The binder covered a largely helical surface of a UPF0033 domain-containing protein from an uncultured archaeon, taking in two helices and a neighbouring proline-rich loop. It was a nanobody of 122 residues, numbered here sequentially along the chain and not by an antibody scheme. All structures and outcomes came from a structure prediction model, and real binding may differ.

Target sequence: MDSSPSLRPDKVVDARGIPCPGPLLRLIDEFKNLAAGDIISVYSTDEGVKVDCRAWARKSGNEFLGDFEREGYYEVAVKKIAGEM

Starting nanobody: QVQLQESGGGLVQPGGSLRLSCSASGSTSGIVVMGWYRQALGKQRELVANISIGFATRYIDSVKGRFTISRDNAKNMVYLQMNSLKPEDTAVYFCNAIVIVSYEGYRTQNYWGQGTQVTVSS

Modelled complex:
């Protein structure tokens, strides 16, 4: 059945095969290139990506949009809210 | 700057247990990963275990089931409970933190403690 709600990310980071915390670190590295309001998705085969990205989004003032189970991997989406310091 | 201070190392017999502690101080709000590495005499430093901001844990195969990493975010502490110690675990153990250090670029940097010796010998 439908397990994949429609997402329209502005950027996708493929971190499948990389153990935690690697997927989070890749998201952070790419986040600097996003504008406020942009959505980034991370693909990961390590379920720890879900808790890592949620915790980081909260701490950094950004919005955790959700985690989604795909065929053999997880997709996690975060919306950039905070722009600069 | 983040400063890391390890404690809890020592001499123990095979089969024994030790608990390592690492205290982080300074600009700690940016810490995203803390962990333990070890370096045996004549060998390169290797990962032992790490724990993320979301409490996800990773262990190298040789320590799975024997070592447990845990984290106290309120105190900026990380612990390594080492059970069923073997002579092969003898090494200097280093605390590590990966920290977001750039407010403009989301850059990360590794910080290291000075190390604490663990010796497993009869």
């Amino acid at each position: 059945m439908d397990s994949s709600p429609s997402l329209r990310p502005d950027k996708v980071v493929d971190a499948r095969g990389i153990p935690c915390p690697g997927p989070l670190l890749r998201l952070i590295d790419e986040f600097k290139n996003l504008a406020a309001g942009d959505i980034i998705s991370v693909y990961s085969t390590d379920e720890g990506v879900k808790v890592d990205c949620r915790a980081w989004a909260r701490k950094s003032g950004n919005e955790f949009l959700g985690d989604f189970e795909r065929e053999g991997y997880y997709e996690v989406a975060v919306k950039k809210i905070a722009g600069e310091m | 700057q983040v400063q890391l201070q390890e404690s809890g190392g020592g001499l123990v017999q095979p089969g024994g247990s030790l608990r390592l502690s690492c205290s982080a101080s300074g600009s700690t709000s940016g810490i995203v990963v803390m962990g333990w590495y070890r370096q045996a005499l004549g060998k390169q430093r290797e990962l032992v275990a790490n724990i993320s901001i979301g409490f996800a844990t990773r262990y190298i195969d040789s320590v799975k089931g024997r070592f447990t990493i845990s984290r106290d975010n309120a105190k900026n502490m990380v612990y390594l409970q080492m059970n069923s110690l073997k002579p092969e675990d003898t090494a200097v153990y280093f605390c590590n933190a990966i920290v977001i250090v750039s407010y403009e670029g989301y850059r990360t940097q590794n910080y290291w403690g000075q190390g604490t010796q663990v010796t497993v010998s009869s």

On the target, one helix presented Leu25, Ile28, Phe31 and Lys32, the other presented Asp52, Ala55, Trp56 and Lys59, and the loop held Cys20 and Pro21. The nanobody reached these with all three of its binding loops, CDR1 to CDR3. Each mutant was made from the working design, the best up to that point, and compared with it.

The first substitution was isoleucine 53 to tyrosine, in CDR2, where the isoleucine lay against the target's Ala55 and Lys59. Predicted affinity was lower. The mutant could not be placed on the target with confidence, so its contacts were unknown, but a large phenolic ring may have fitted poorly where a compact, branched side chain met the helix.

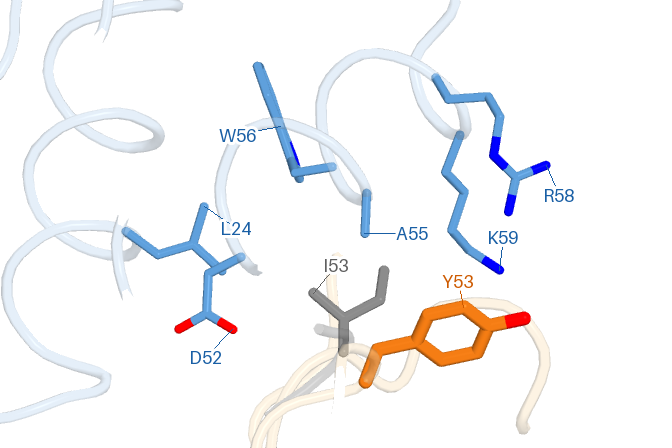
Isoleucine 53 to tyrosine near target Asp52, Ala55, Trp56 and Lys59, with the old side chain gray, the new one orange and target residues blue. Here and below, any dashes link polar atoms that lie close in one sampled model; the description keeps to bonds found in a majority of the models.

Valine 33 to aspartate was combined with phenylalanine 55 to methionine. Val33, in CDR1, rested on the target's Pro21, while Phe55, in CDR2, only grazed its Asp52. This mutant was expected to be a weaker binder, and it had no reliable pose. A charge against the nonpolar proline ring was a plausible cost, although the two substitutions could not be separated.

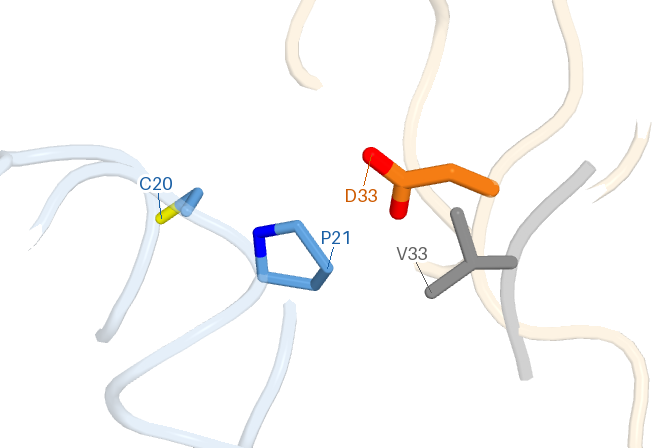
Valine 33 to aspartate, beside target Cys20 and Pro21.

In CDR3, isoleucine 98 to proline replaced a side chain that packed against target Leu25. The substitution lowered predicted affinity and left the binding position uncertain. Proline lacks a backbone NH and restricts the chain, so it may have distorted the base of the loop as well as removing a hydrophobic contact.

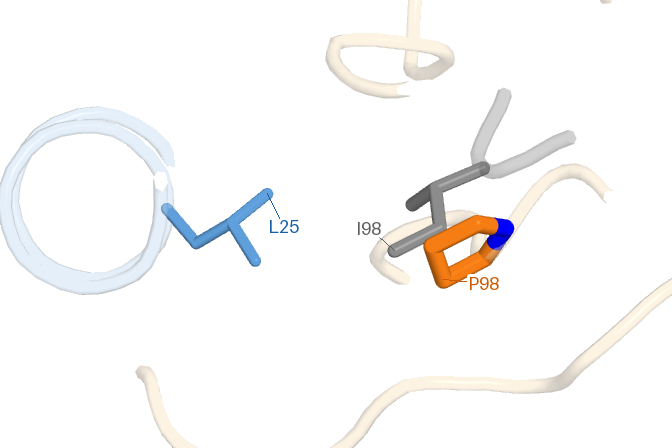
Isoleucine 98 to proline, beside target Leu25.

Another mutant paired valine 33 to alanine with phenylalanine 55 to glycine, at the positions touching target Pro21 and, faintly, Asp52. It was expected to be a stronger binder and became the working design. Ala33 still rested on Pro21, Gly55 still grazed Asp52, and the binder's Ile53 now packed against Asp52 too. Less bulk or a more flexible CDR2 may have let the binder settle better, but neither substitution could be credited alone.

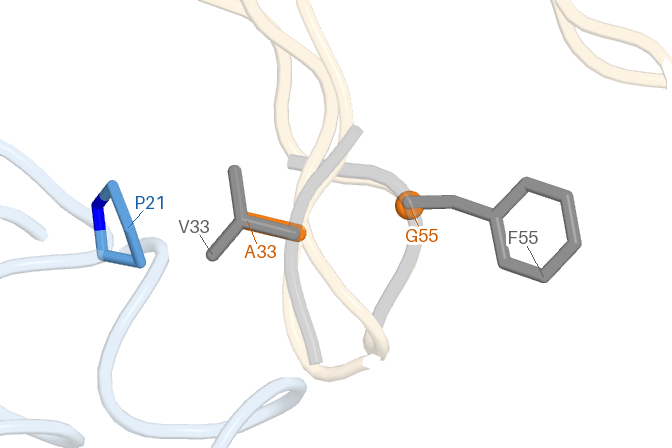
Valine 33 to alanine and phenylalanine 55 to glycine, with target Pro21.

Tyrosine 106 to isoleucine altered a CDR3 residue whose ring lay among the target's Ile28, Phe31, Lys32 and Trp56. Predicted affinity fell. The isoleucine reached only Ile28 and Asp29. Elsewhere, binder Val32 and Thr108 moved against target Leu25, while Ile98 lost Leu25 and Ile100 lost Trp56. The shorter side chain apparently could not bridge the two helices as the ring had.

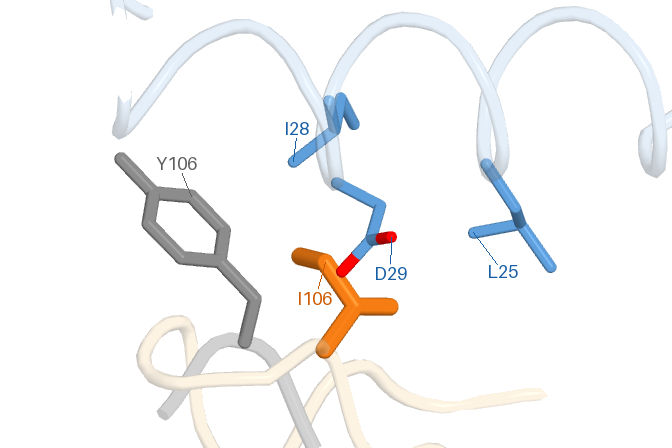
Tyrosine 106 to isoleucine, with target Leu25, Ile28 and Asp29 and the old binder laid onto the new pose.

Tyrosine 103 to aspartate, also in CDR3, changed a residue that only brushed Glu84 in the target's C-terminal tail. Predicted affinity was about the same, and the working design was kept. Asp103 made no consistent contact with the target, suggesting that the tyrosine had contributed little.

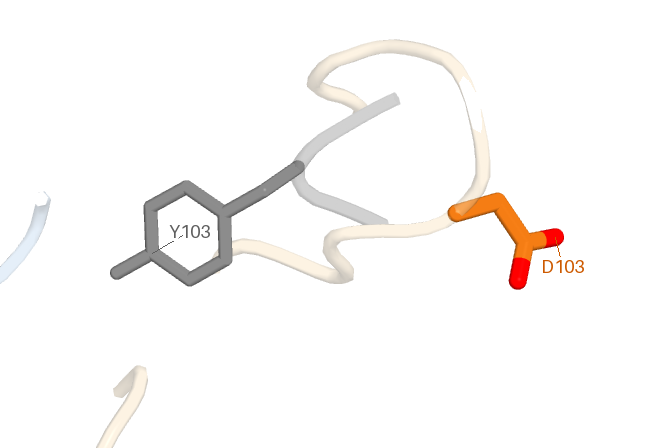
Tyrosine 103 to aspartate, with the old binder laid onto the new pose and no target residue close enough to draw.

Isoleucine 53 to alanine was tested with isoleucine 100 to phenylalanine. Ile53 packed against target Asp52 and Ala55, and Ile100, in CDR3, against Ile28 and Trp56. The pair gave a lower predicted affinity, with no dependable placement. Alanine may have left a gap, phenylalanine may have crowded the target's tryptophan, or both.

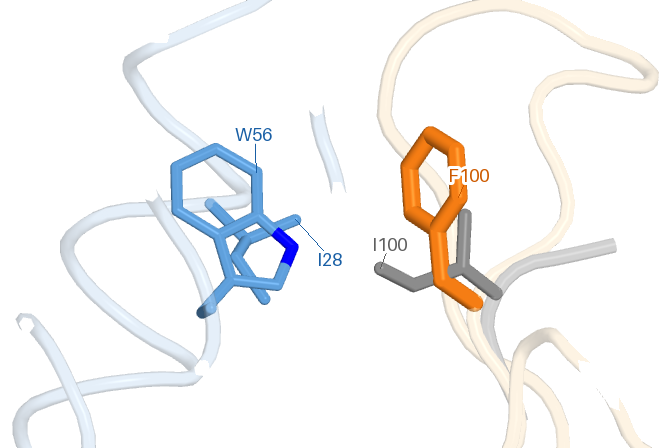
Isoleucine 100 to phenylalanine, with target Ile28 and Trp56 and the mutant laid onto the earlier design's pose.

Serine 52 to asparagine came with glutamate 104 to glycine. The serine, in CDR2, formed a hydrogen bond to the target's Asp52, whereas the CDR3 glutamate had no regular partner. The mutant was expected to be a much weaker binder, and its pose was unresolved. Asparagine might have been too large for the space beside Asp52, though a glycine loosening CDR3 could also have contributed.

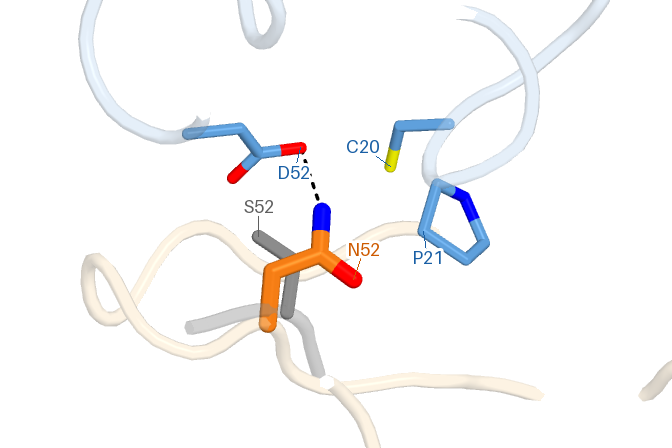
Serine 52 to asparagine, near target Cys20, Pro21 and Asp52.

Isoleucine 53 to leucine and isoleucine 98 to lysine together changed the residues lying on target Asp52 and Ala55 and on Leu25, respectively. Predicted affinity dropped sharply. No trustworthy complex emerged to show why. Lysine would have put a charge against a hydrophobic residue, and leucine branches differently from isoleucine, so either could have disturbed the fit.

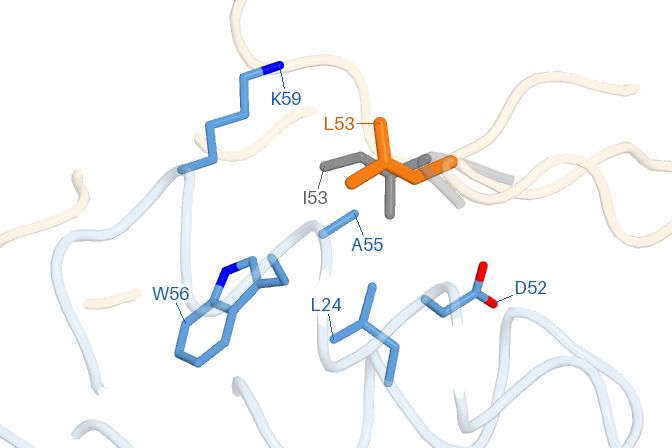
Isoleucine 53 to leucine, near target Leu24, Asp52, Ala55, Trp56 and Lys59.

Tyrosine 106 to aspartate exchanged the ring lying among target Ile28, Phe31, Lys32 and Trp56 for a short acid. The result was expected to be a weaker binder. Asp106 held no lasting contact, even with Lys32. Together with the isoleucine mutant, this suggested that the patch needed a broad, largely nonpolar surface.

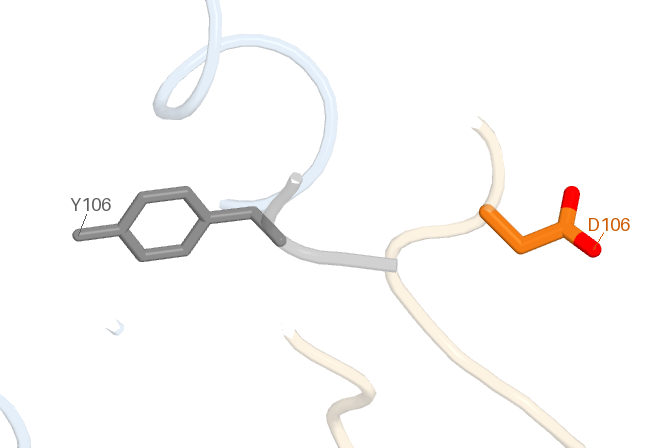
Tyrosine 106 to aspartate, with the old binder laid onto the new pose and no target residue within drawing range.

Isoleucine 100 to leucine reshaped the side chain packed against target Ile28 and Trp56. Predicted affinity hardly moved, and the isoleucine was retained. Leucine touched both residues only lightly, so an aliphatic group of the same size seemed sufficient even with looser packing.

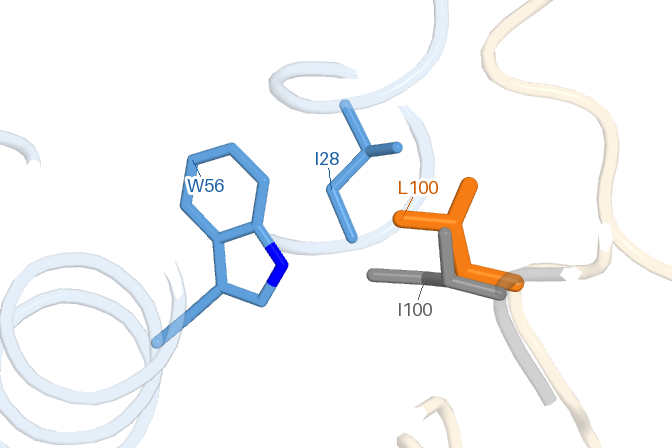
Isoleucine 100 to leucine, beside target Ile28 and Trp56.

In CDR1, serine 29 to asparagine altered a residue whose backbone formed a hydrogen bond to target Lys59. The mutant was expected to bind about as well as the working design and was not adopted. Asn29 made the same bond, which probably explained why the side chain mattered little.

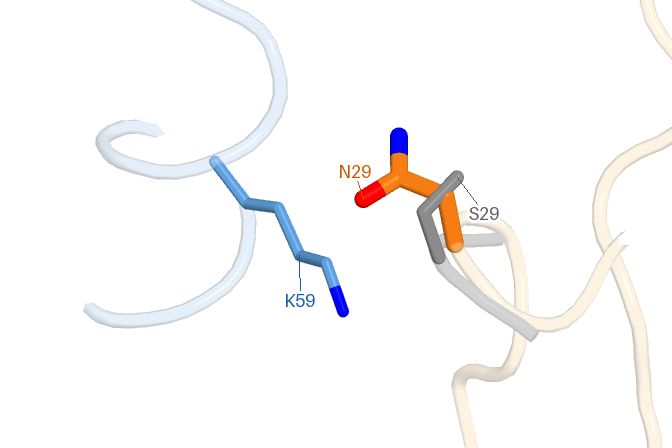
Serine 29 to asparagine, beside target Lys59.

Isoleucine 53 to asparagine was combined with threonine 108 to isoleucine. Ile53 lay on target Asp52 and Ala55, and Thr108, in CDR3, was at the fringe of Leu25. Predicted affinity was far lower, and the pose was again uncertain. A polar amide replacing hydrophobic packing at position 53 was the likelier cause, but it was not tested alone.

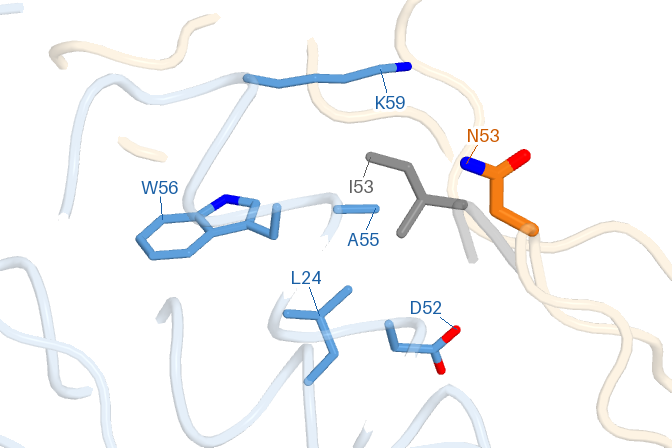
Isoleucine 53 to asparagine, near target Leu24, Asp52, Ala55, Trp56 and Lys59.

Glutamate 104 to tyrosine accompanied tyrosine 106 to isoleucine, removing the ring that met target Ile28, Phe31, Lys32 and Trp56 and adding one at a position without steady contacts. This mutant was expected to be a weaker binder. It could not be positioned reliably, and the new tyrosine evidently did not make up for the cost already seen with Ile106.

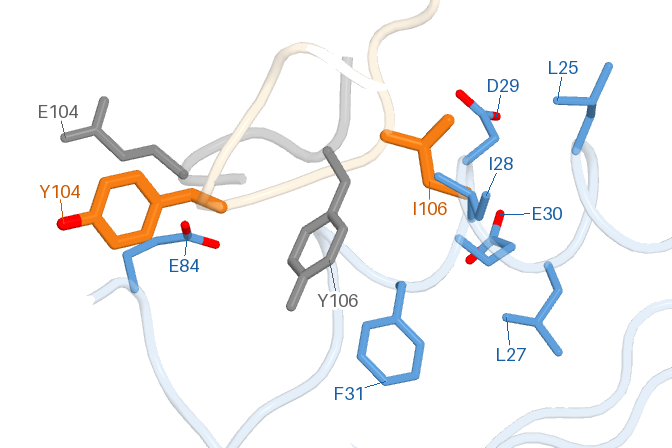
Glutamate 104 to tyrosine and tyrosine 106 to isoleucine, near target Leu25, Ile28, Asp29 and Phe31, with the mutant laid onto the earlier design's pose.

Tyrosine 103 to arginine put a positive charge where the ring had skimmed target Glu84. Predicted affinity was essentially unchanged, so the tyrosine stayed. Arg103 brushed Met85 instead, and binder Tyr106 also gained a contact with that terminal residue. Since either charge was tolerated at position 103, the target's tail appeared to offer little.

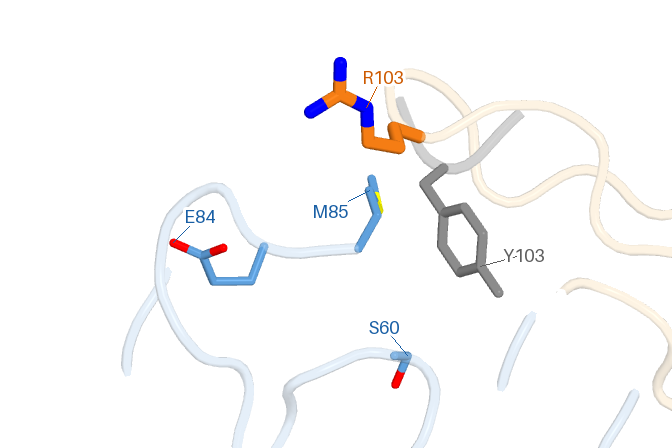
Tyrosine 103 to arginine, near target Ser60, Glu84 and Met85.

Serine 52 to glycine removed the side chain at a position that hydrogen bonded to target Asp52. The mutant was expected to be a much stronger binder and became the working design. Gly52 itself hardly touched Asp52, but the backbone of binder Gly55 now bonded to it. Binder Ala56 also came against target Gly48, and Val32 against Ile28. Removing the serine probably let CDR2 close around the carboxylate, a reading consistent with the poor prediction for the mutant carrying the larger asparagine.

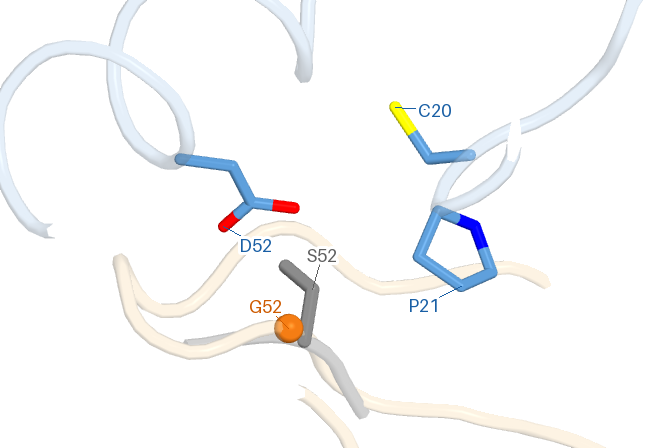
Serine 52 to glycine, near target Cys20, Pro21 and Asp52.

Glycine 54 to glutamine added a side chain to a CDR2 residue whose backbone bonded to target Asp52. Predicted affinity was lower. The binder shifted, and Gln54 only grazed Val51 and Asp52. Binder Ile53 lost Asp52 and Ala55, Val32 moved from Ile28 to Pro21, and Tyr103 came against Trp56 and Lys59. The turn probably needed glycine's small size or backbone freedom to keep its hydrogen bond.

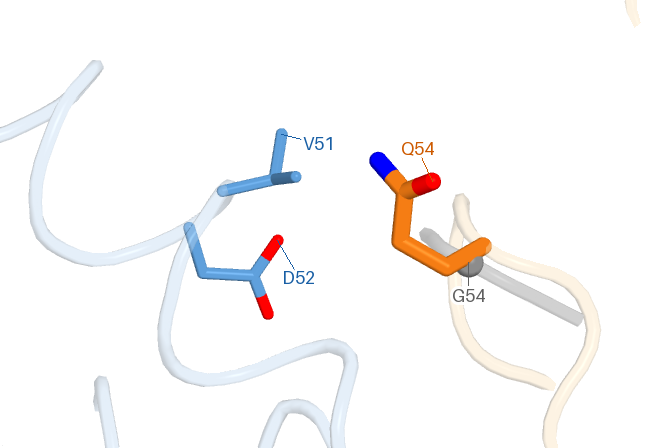
Glycine 54 to glutamine, with target Val51 and Asp52 and the old binder laid onto the new pose.

In CDR3, glycine 105 to aspartate changed a residue in slight contact with target Lys32. Predicted affinity was higher, and the substitution was carried into the working design. The contact with Lys32 remained slight, so packing did not explain the gain. Attraction between the opposite charges, or a less flexible loop, may have contributed.

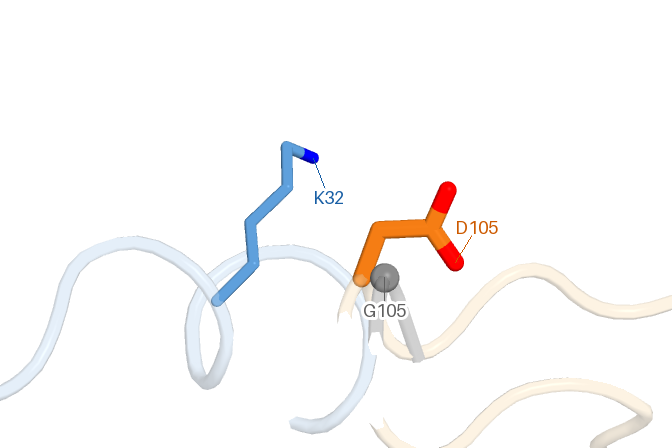
Glycine 105 to aspartate, beside target Lys32.

Glycine 55 to arginine introduced a long, basic side chain at a position whose backbone now bonded to target Asp52. The mutant was expected to be neither a stronger nor a weaker binder, and the glycine was kept. Arg55 preserved the backbone bond, suggesting that this position, unlike its neighbour Gly54, had room for a side chain.

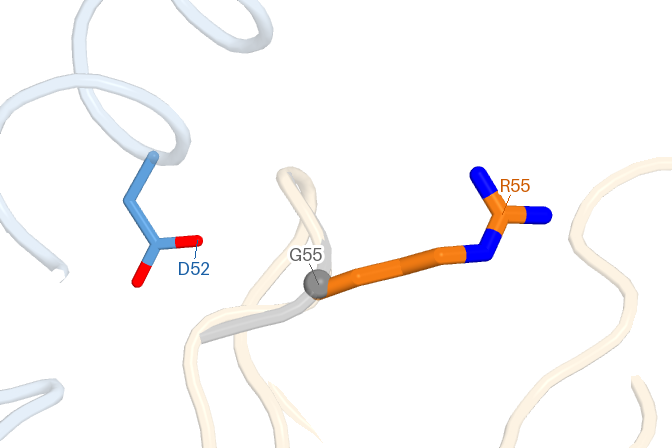
Glycine 55 to arginine, beside target Asp52.

The best design overall carried valine 33 to alanine, serine 52 to glycine, phenylalanine 55 to glycine and glycine 105 to aspartate. Its predicted affinity was far higher than that of the starting nanobody, and its interface was modelled with confidence.

Final nanobody: QVQLQESGGGLVQPGGSLRLSCSASGSTSGIVAMGWYRQALGKQRELVANIGIGGATRYIDSVKGRFTISRDNAKNMVYLQMNSLKPEDTAVYFCNAIVIVSYEDYRTQNYWGQGTQVTVSS

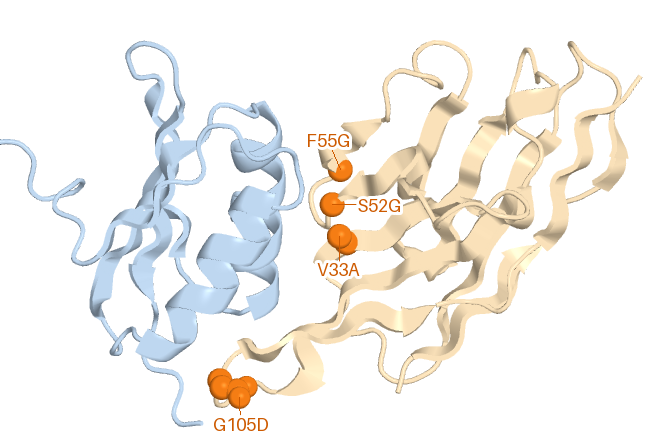
The whole final complex, with the target pale blue, the binder pale orange and side chains that differ from the start as orange spheres.

Against this target, the predictions favored a close-fitting CDR2 turn that presented its backbone to Asp52, through hydrogen bonds from binder Gly54, Gly55 and Ala56. Glycine was preferred at positions 52 and 54, whereas position 55 also accepted arginine. Ile53 anchored the turn against target Asp52, Ala55, Trp56 and Lys59, and every mutant that replaced it had lower predicted affinity, although only tyrosine was tried alone.

The predictions also favored nonpolar cover for the rest of the site: an aromatic Tyr106 across target Ile28, Phe31, Lys32 and Trp56, isoleucine or leucine at 100 beside Ile28 and Trp56, Ile98 on Leu25, Val32 on Ile28 and a small Ala33 on Pro21. An aspartate at 105, near target Lys32, improved the prediction, while positions 29 and 103 were indifferent to the substitutions tried. The changes to avoid were a larger residue at 54, proline at 98 and loss of the ring at 106. Mutants with two substitutions also argued, less firmly, against added bulk at 52 or 100 and against charges at 33 or 98.